Interviewer: The target is the Streptomyces transcriptional regulator WhiB: MEATFFPAFLNALAPGQRTPCYGQGDIYLAKDGTYGRARATRARKLCSECPIQQACTDWAVETGETDGIWGGLTPRERAAIRRRPVVAQPECGTETAWRAHLSRGESCHICHVEQEARIRDDRLARLDAEHRTGGSLAGYRLELLLGLSTCPACRAARNAYYRGRPRPAKWYRRGGARTAA

The starting design is a 66-residue minibinder: MKTYVVYLPDGKIVEIIIDGDRVAAELISPDDPDEAEPFEMSLSEAERFLEKAREEGLPVVEITDV

Predicted starting complex, target first:
């Protein structure tokens, strides 16, 4: 059933353009109200090719449409969406938006660029803290990751770590051969 | 950020630092660490290097920074 005599999401179609579901009512409106796996699979395949699939899905979820397959989702699937808490979509460029894109398998240039900048800023802040405490191995590693010149204090900490560290006994005694220790 | 230390048969060490998609690597002489040589390594190259080192039985020490 159309919820209005002209749902707004249909405005995205070009004149004369049809959705893949046109003429396929038997797939999308089950007489007995049941939506088995085969019917749902077929409907999803058709809707995946629809230029307005997301708008259709959003309309059916928002209006509370209780019958038929809309946007490739069964009434049960749409009801599950409505039971989840409504969470405002995070603004692109934030870390929350980046994580949301990642979880959905989406790419977003703005979020990617901003996430790289946040990671670099975090590394710089951590390095500054290491310098304030007189330099460290962690500071040295951060300098390498940032592509910066290594500072003498961080370099000294790295050198002290490796000079004092025993070599693994396994390597020098491996295989029973004296030369393979 | 994870750091891998690979002990080579000649007594040198390869240190590989992986943080996300960023890799930093050095060849270190423990007796003279000021002569350490940084070198370029992509993430896929680092993963292949670590896999090969383990297959050859070289000691590989993983250090996970907090």
């Amino acid at each position: 059933m159309e919820a209005t005599f002209f749902p707004a999401f249909l405005n995205a179609l070009a004149p004369g353009q049809r959705t893949p579901c046109y003429g396929q009512g038997d797939i999308y409106l089950a007489k007995d109200g049941t939506y088995g796996r085969a019917r749902a699979t077929r409907a999803r395949k058709l809707c995946s090719e629809c230029p307005i699939q997301q708008a259709c899905t959003d309309w059916a979820v928002e209006t509370g449409e209780t019958d038929g397959i809309w946007g490739g989702l069964t009434p049960r699937e749409r009801a599950a969406i409505r039971r989840r808490p409504v969470v405002a979509q995070p603004e692109c460029g934030t870390e929350t938006a980046w994580r949301a894109h990642l979880s959905r398998g989406e790419s977003c240039h703005i979020c990617h660029v901003e996430q790289e900048a946040r990671i670099r800023d975090d590394r710089l802040a951590r390095l500054d803290a290491e310098h304030r405490t007189g330099g460290s191995l962690a500071g040295y590693r951060l300098e390498l990751l940032l592509g910066l010149s290594t500072c003498p204090a961080c370099r000294a900490a790295r050198n002290a770590y490796y000079r004092g560290r025993p070599r693994p006994a396994k390597w020098y005694r491996r295989g029973g051969a004296r030369t393979a220790a | 950020m994870k750091t891998y230390v690979v002990y080579l048969p000649d007594g040198k060490i390869v240190e590989i630092i992986i943080d996300g998609d960023r890799v930093a690597a050095e060849l270190i002489s423990p007796d003279d660490p000021d002569e350490a040589e940084p070198f370029e390594m992509s993430l896929s190259e680092a993963e292949r290097f670590l896999e090969k080192a383990r297959e050859e039985g070289l000691p590989v020490v993983e250090i996970t920074d907090v």

Designer: All structures and binding outcomes here are computed predictions, not measurements.

Interviewer: The first candidate is Arg22Asn+Gly57Lys. Binder Arg22, on strand 3, lies against target Arg123 and hydrogen-bonds to the target's Leu145 backbone, while loop residue Gly57 has no steady contact. Does it bind less well than the starting design, our reference?

Designer: No, just as well in the prediction, so the reference stays. Asn22 still touches target Arg123 and hydrogen-bonds to it, perhaps offsetting the lost bond to Leu145. Lys57 finds no steady partner, and binder Leu8 gains a backbone hydrogen bond to target Trp171.

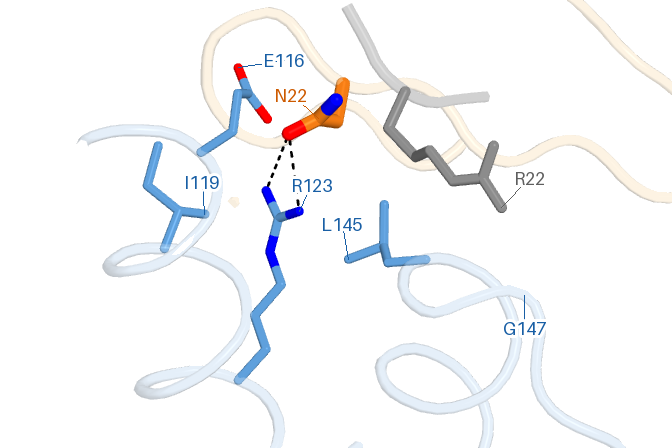
Arg22Asn, with the old side chain gray, the new one orange, and target residues including Arg123 and Leu145 blue. Dashes in these pictures mark polar contacts in a single prediction; the text counts only contacts that most of the models share.

Interviewer: In Met1His+Ile13Asn, the binder's terminal Met1 rests on target Arg141 and Leu145, and its strand 2 Ile13 on target Tyr162. Does binding get worse or better?

Designer: Worse, most likely. No reliable bound arrangement emerges. Both mutations make a hydrophobic contact more polar, which may weaken packing, but their effects can't be separated.

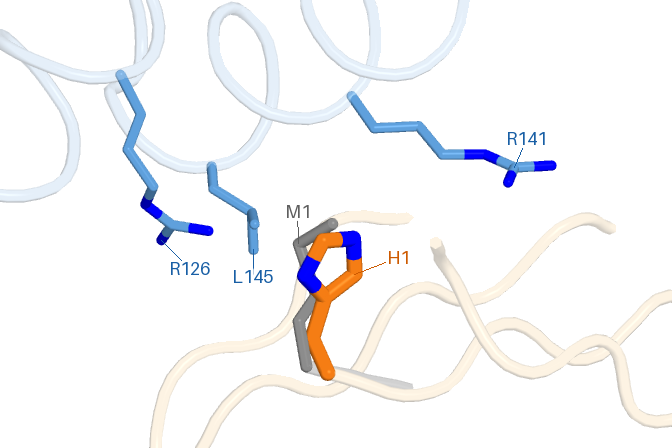
Met1His beside target Arg126, Arg141 and Leu145.

Interviewer: Binder Thr3, on strand 1, touches target Arg141. What happens to binding with Thr3Gln?

Designer: It likely goes down. The binder's placement becomes uncertain, so it is only a guess that the longer glutamine fits poorly beside that arginine.

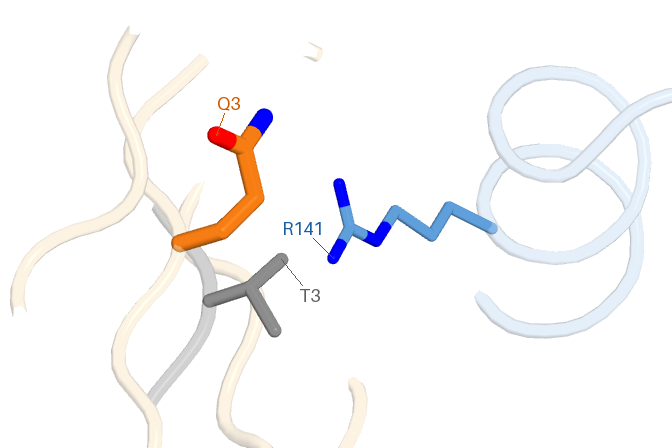
Thr3Gln beside target Arg141.

Interviewer: Binder Ala24, on strand 3, sits against target Leu144 and Leu145. Is Ala24Val neutral for binding?

Designer: Yes, neutral as modelled, and it isn't kept. Valine meets the same leucines, and binder Ile63 picks up target Tyr161. The leucine patch seems to accept extra bulk without rewarding it.

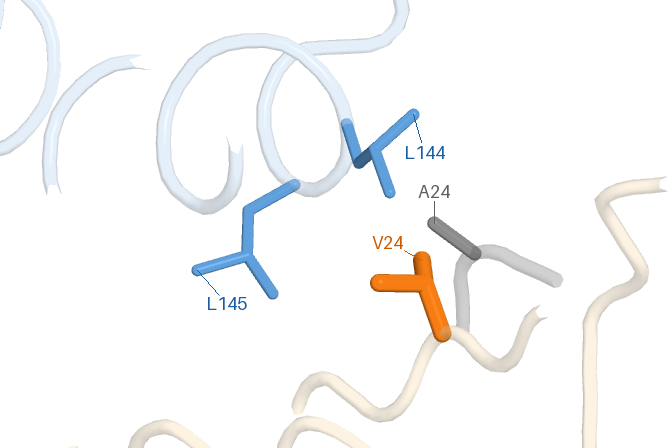
Ala24Val with target Leu144 and Leu145.

Interviewer: Binder Tyr7, on strand 1, leans on target Pro168, and loop residue Ala36 grazes target Arg158. Is Tyr7Phe+Ala36Ser a weaker or stronger partner?

Designer: Weaker, it appears from the prediction, which yields no dependable complex. The contacts don't reveal whether removing one hydroxyl or adding the other is responsible.

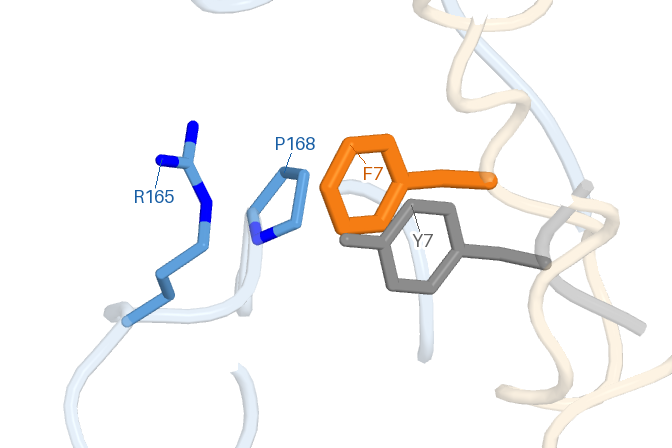
Tyr7Phe near target Arg165 and Pro168.

Interviewer: Binder Leu8, on strand 1, only brushes target Trp171. Does Leu8Phe retain, exceed or fall short of the reference's binding?

Designer: It is predicted to retain it, and the reference stands. The binder shifts, and its Phe8 makes a backbone hydrogen bond to target Arg167, while its Pro30 leaves that arginine. Binder Ile17 and Ile63 reach target Leu144 and Tyr161, respectively. The ring itself finds no partner, which may explain the tie.

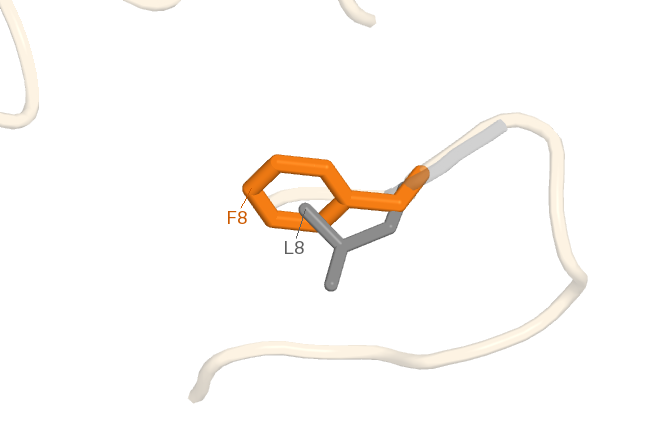
Leu8Phe, with no target residue near enough to be drawn.

Interviewer: Binder Asp19, on strand 2, has a salt bridge and a backbone hydrogen bond to target Arg123, and touches target Leu145. Does Asp19Glu bind less well than the reference?

Designer: No, it is predicted to bind better, and becomes the reference. Glu19 gives up Leu145 but keeps both links to Arg123 and adds a salt bridge to target Arg126. The extra methylene probably lets the carboxylate reach both arginines. Binder Ile17 also gains target Leu144, while binder Pro30 loses target Arg167.

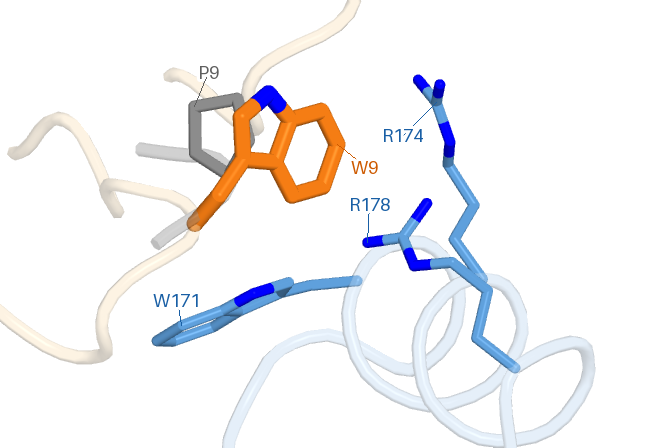
Pro9Trp near target Trp171, Arg174 and Arg178.

Interviewer: And what is the binding outcome of Pro9Trp+Ala36Gln, the candidate just before Asp19Glu, compared with the starting design? Binder loop residues Pro9 and Ala36 only skim target Trp171 and Arg158, respectively.

Designer: It is predicted to bind less well, with no trustworthy placement. Replacing rigid proline with bulky tryptophan might disturb the loop, but neither mutation is isolated. Asp19Glu is the mutation carried forward.

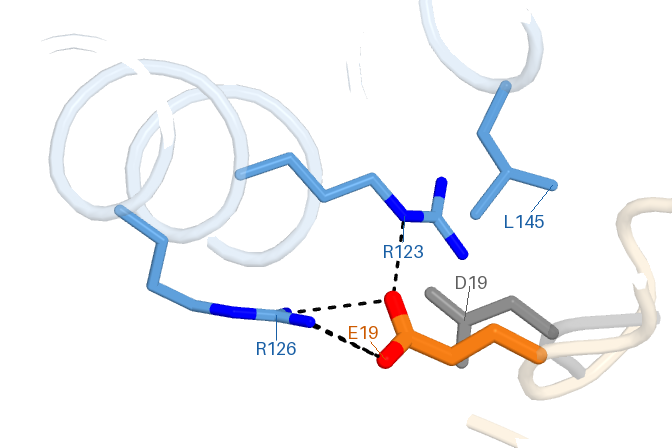
Asp19Glu with target Arg123, Arg126 and Leu145.

Interviewer: Binder Gly11, on strand 2, hardly meets target Arg167. What happens to binding with Gly11Asp?

Designer: It likely stays put, so glycine remains. Asp11 forms a salt bridge with that arginine and touches target Trp171. The binder moves, its Leu8 gaining a backbone hydrogen bond to the tryptophan as its Pro59 loses contact there. The gains and losses may cancel.

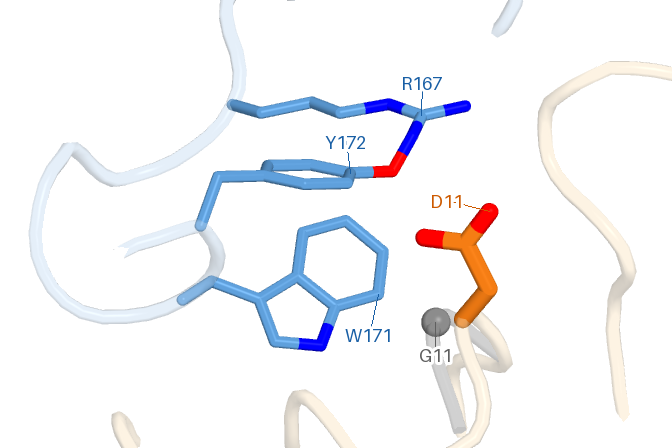
Gly11Asp with target Arg167, Trp171 and Tyr172.

Interviewer: Next is Val5Pro+Pro33Ile. Binder Val5, on strand 1, grazes target Tyr162. Loop residue Pro33 has a backbone hydrogen bond to target Arg158 and lies against target Asn159 and Arg163. Does binding get worse or better?

Designer: Better, most likely, and both mutations join the reference. Pro5 settles against Tyr162, while Ile33 keeps the links to Arg158 and Asn159. The binder repositions: its Pro59 moves from target Trp171 to Arg167 and Pro168, and its Val60 takes up the tryptophan. A closer fit along that target loop may be the benefit, though neither mutation can take sole credit.

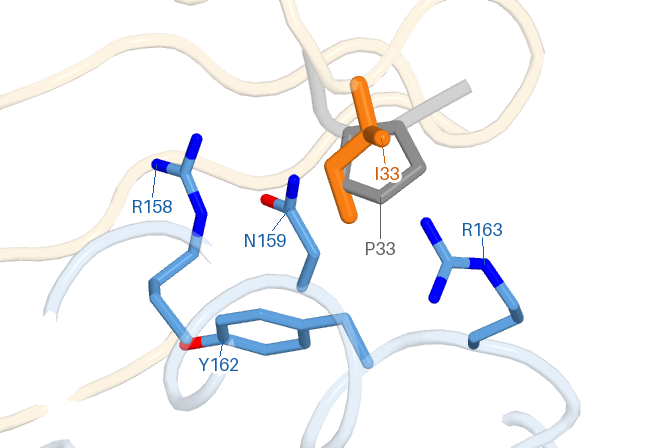
Pro33Ile with target Arg158, Asn159, Tyr162 and Arg163.

Interviewer: Binder Thr3 contacts target Arg141, and the binder's terminal Val66 just brushes target Arg126. Is Thr3Ala+Val66Ile a weaker or stronger partner?

Designer: Stronger, by the prediction, and it becomes the reference. Ala3 still touches Arg141, Ile66 nestles against target Ala138 and Arg141, and binder Pro59 adds target Lys170. Arginine's hydrocarbon stem can support nonpolar packing. A preference for a small residue at position 3 would fit the glutamine result too, but Ile66 could equally supply the gain.

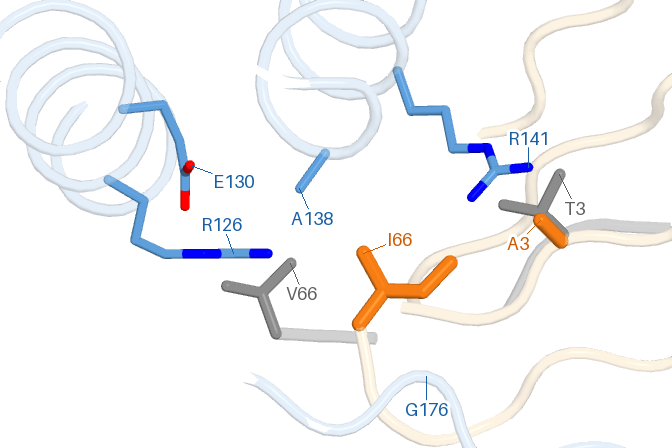
Val66Ile and Thr3Ala with target residues including Arg126, Ala138 and Arg141.

Interviewer: Arg54, on the binder's helix, rests on target Trp171. Binder Ile63, on strand 4, lightly meets target Arg141, Tyr161, Arg174 and Gly176. Does Arg54Ile+Ile63Tyr retain, exceed or fall short of the reference's binding?

Designer: It falls short in the prediction. Tyr63 presses against Arg141 and Tyr161, hydrogen-bonding to the latter, and Ile54 still touches Trp171. However, binder Leu50 loses that tryptophan, binder Pro59 loses target Ala169 and Lys170, and binder Asp21 approaches the like-charged target Glu116. Those costs seem to outweigh the local gain.

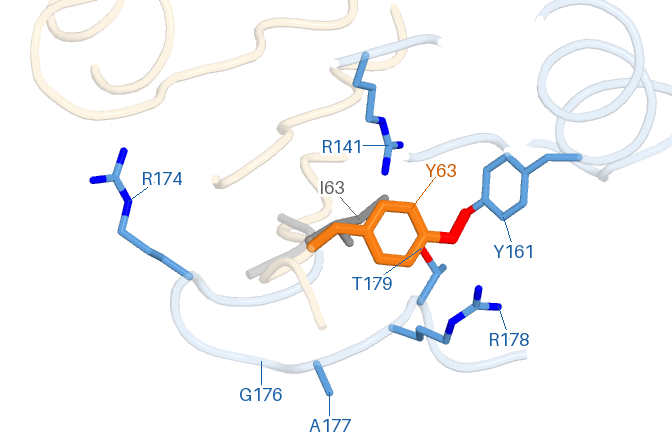
Ile63Tyr with target residues including Arg141, Tyr161 and Arg174.

Interviewer: Binder Pro5 sits on target Tyr162. Loop residue Thr64 touches target Arg173 and pairs backbone to backbone with target Arg174. Does Pro5Val+Thr64Leu bind less well than the reference?

Designer: Yes, less well as computed. Val5 scarcely reaches Tyr162, and Leu64 has no steady contact. The binder shifts, its Ala3 leaves target Arg141, and its Tyr7 and Leu8 lose backbone hydrogen bonds to target Arg167. A new salt bridge from binder Asp34 to target Arg163 apparently can't compensate. Either mutation could be responsible.

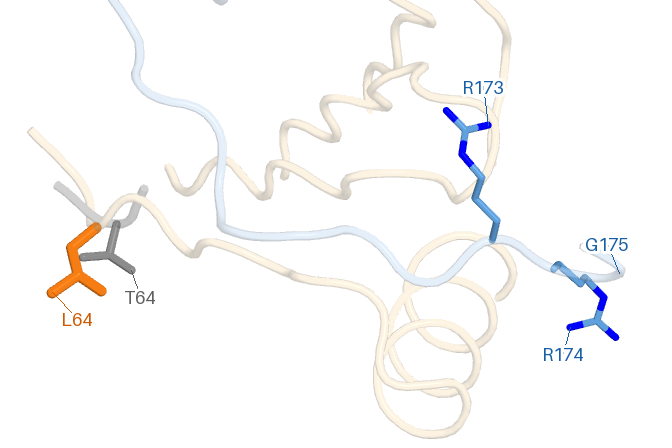
Thr64Leu with target Arg173, Arg174 and Gly175.

Interviewer: In the current reference, binder Ile33 touches target Asn159, Tyr162 and Arg163, with a backbone hydrogen bond to target Arg158. Does binding get worse or better with Ile33Thr?

Designer: Most likely neither, so isoleucine stays. Thr33 keeps the backbone bond and the Asn159 contact, and adds a hydrogen bond to that asparagine, plausibly making up for the reduced packing.

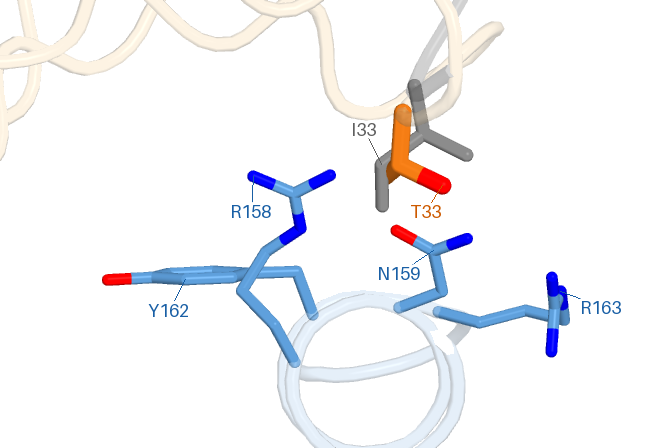
Ile33Thr with target Arg158, Asn159, Tyr162 and Arg163.

Interviewer: Binder Tyr7 lies against target Arg167 and Pro168, with a backbone hydrogen bond to the former. Binder Glu62, on strand 4, hydrogen-bonds to target Trp171, touches target Arg173, and pairs with the target backbone at Tyr172 and Arg174. What happens to binding with Tyr7Asp+Glu62Asp?

Designer: It likely stays put, and the reference is unchanged. The binder moves, leaving Asp62 without a steady partner. Its Leu8 loses target Arg167, and its Leu50 and Arg54 lose target Trp171. In exchange, Asp7 forms a salt bridge with target Arg165 and touches target Tyr172, binder Pro5 reaches that same arginine, and binder Ile66 adds target Leu137 and Tyr161. This looks like a different but comparable fit.

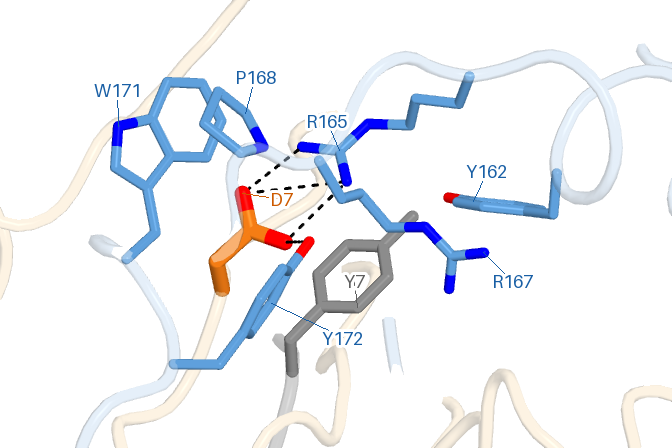
Tyr7Asp with target residues including Arg165, Arg167, Pro168 and Tyr172.

Interviewer: Which design is best overall?

Designer: The one carrying Thr3Ala+Val5Pro+Asp19Glu+Pro33Ile+Val66Ile. Its predicted binding is far better than the starting design's, and its interface is modelled with confidence.

Its sequence is: MKAYPVYLPDGKIVEIIIEGDRVAAELISPDDIDEAEPFEMSLSEAERFLEKAREEGLPVVEITDI

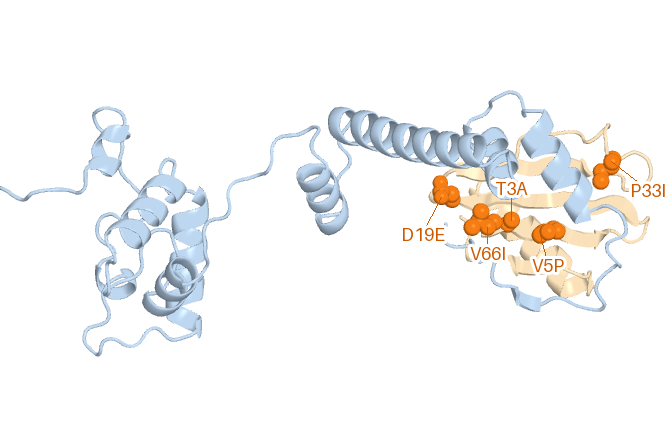
The final complex, with the target pale blue, the binder pale orange, and side chains that differ from the start as orange spheres.

Interviewer: What does this target want from a binder?

Designer: The predictions favor acidic side chains facing the arginines on its helices. Binder Glu19 reaches target Arg123 and Arg126, where aspartate reaches only the first. Binder Glu15 and Glu26 pair with target Arg141 and Arg158, respectively, though no candidate varies them.

They also favor nonpolar packing around those charges: binder Met1, Ile17 and Ala24 on the target patch around Leu145, Pro5, Ile13 and Ile28 on target Tyr162, and a small Ala3 with Ile66 beside target Arg141. Binder position 33 accepts isoleucine or threonine, both keeping the backbone bond to target Arg158. In the best model, binder residues 59 to 64 run along target residues 167 to 174, partly pairing backbones, while binder Leu50 and Arg54 cover target Trp171.

The predictions argue against glutamine at binder position 3. From paired mutations only, they also caution against polar replacements at positions 1 and 13, changing Ala36 along with Tyr7 or Pro9, and bulkier residues at 63 and 64. A new contact alone is no assurance of better predicted binding, especially when others are lost elsewhere.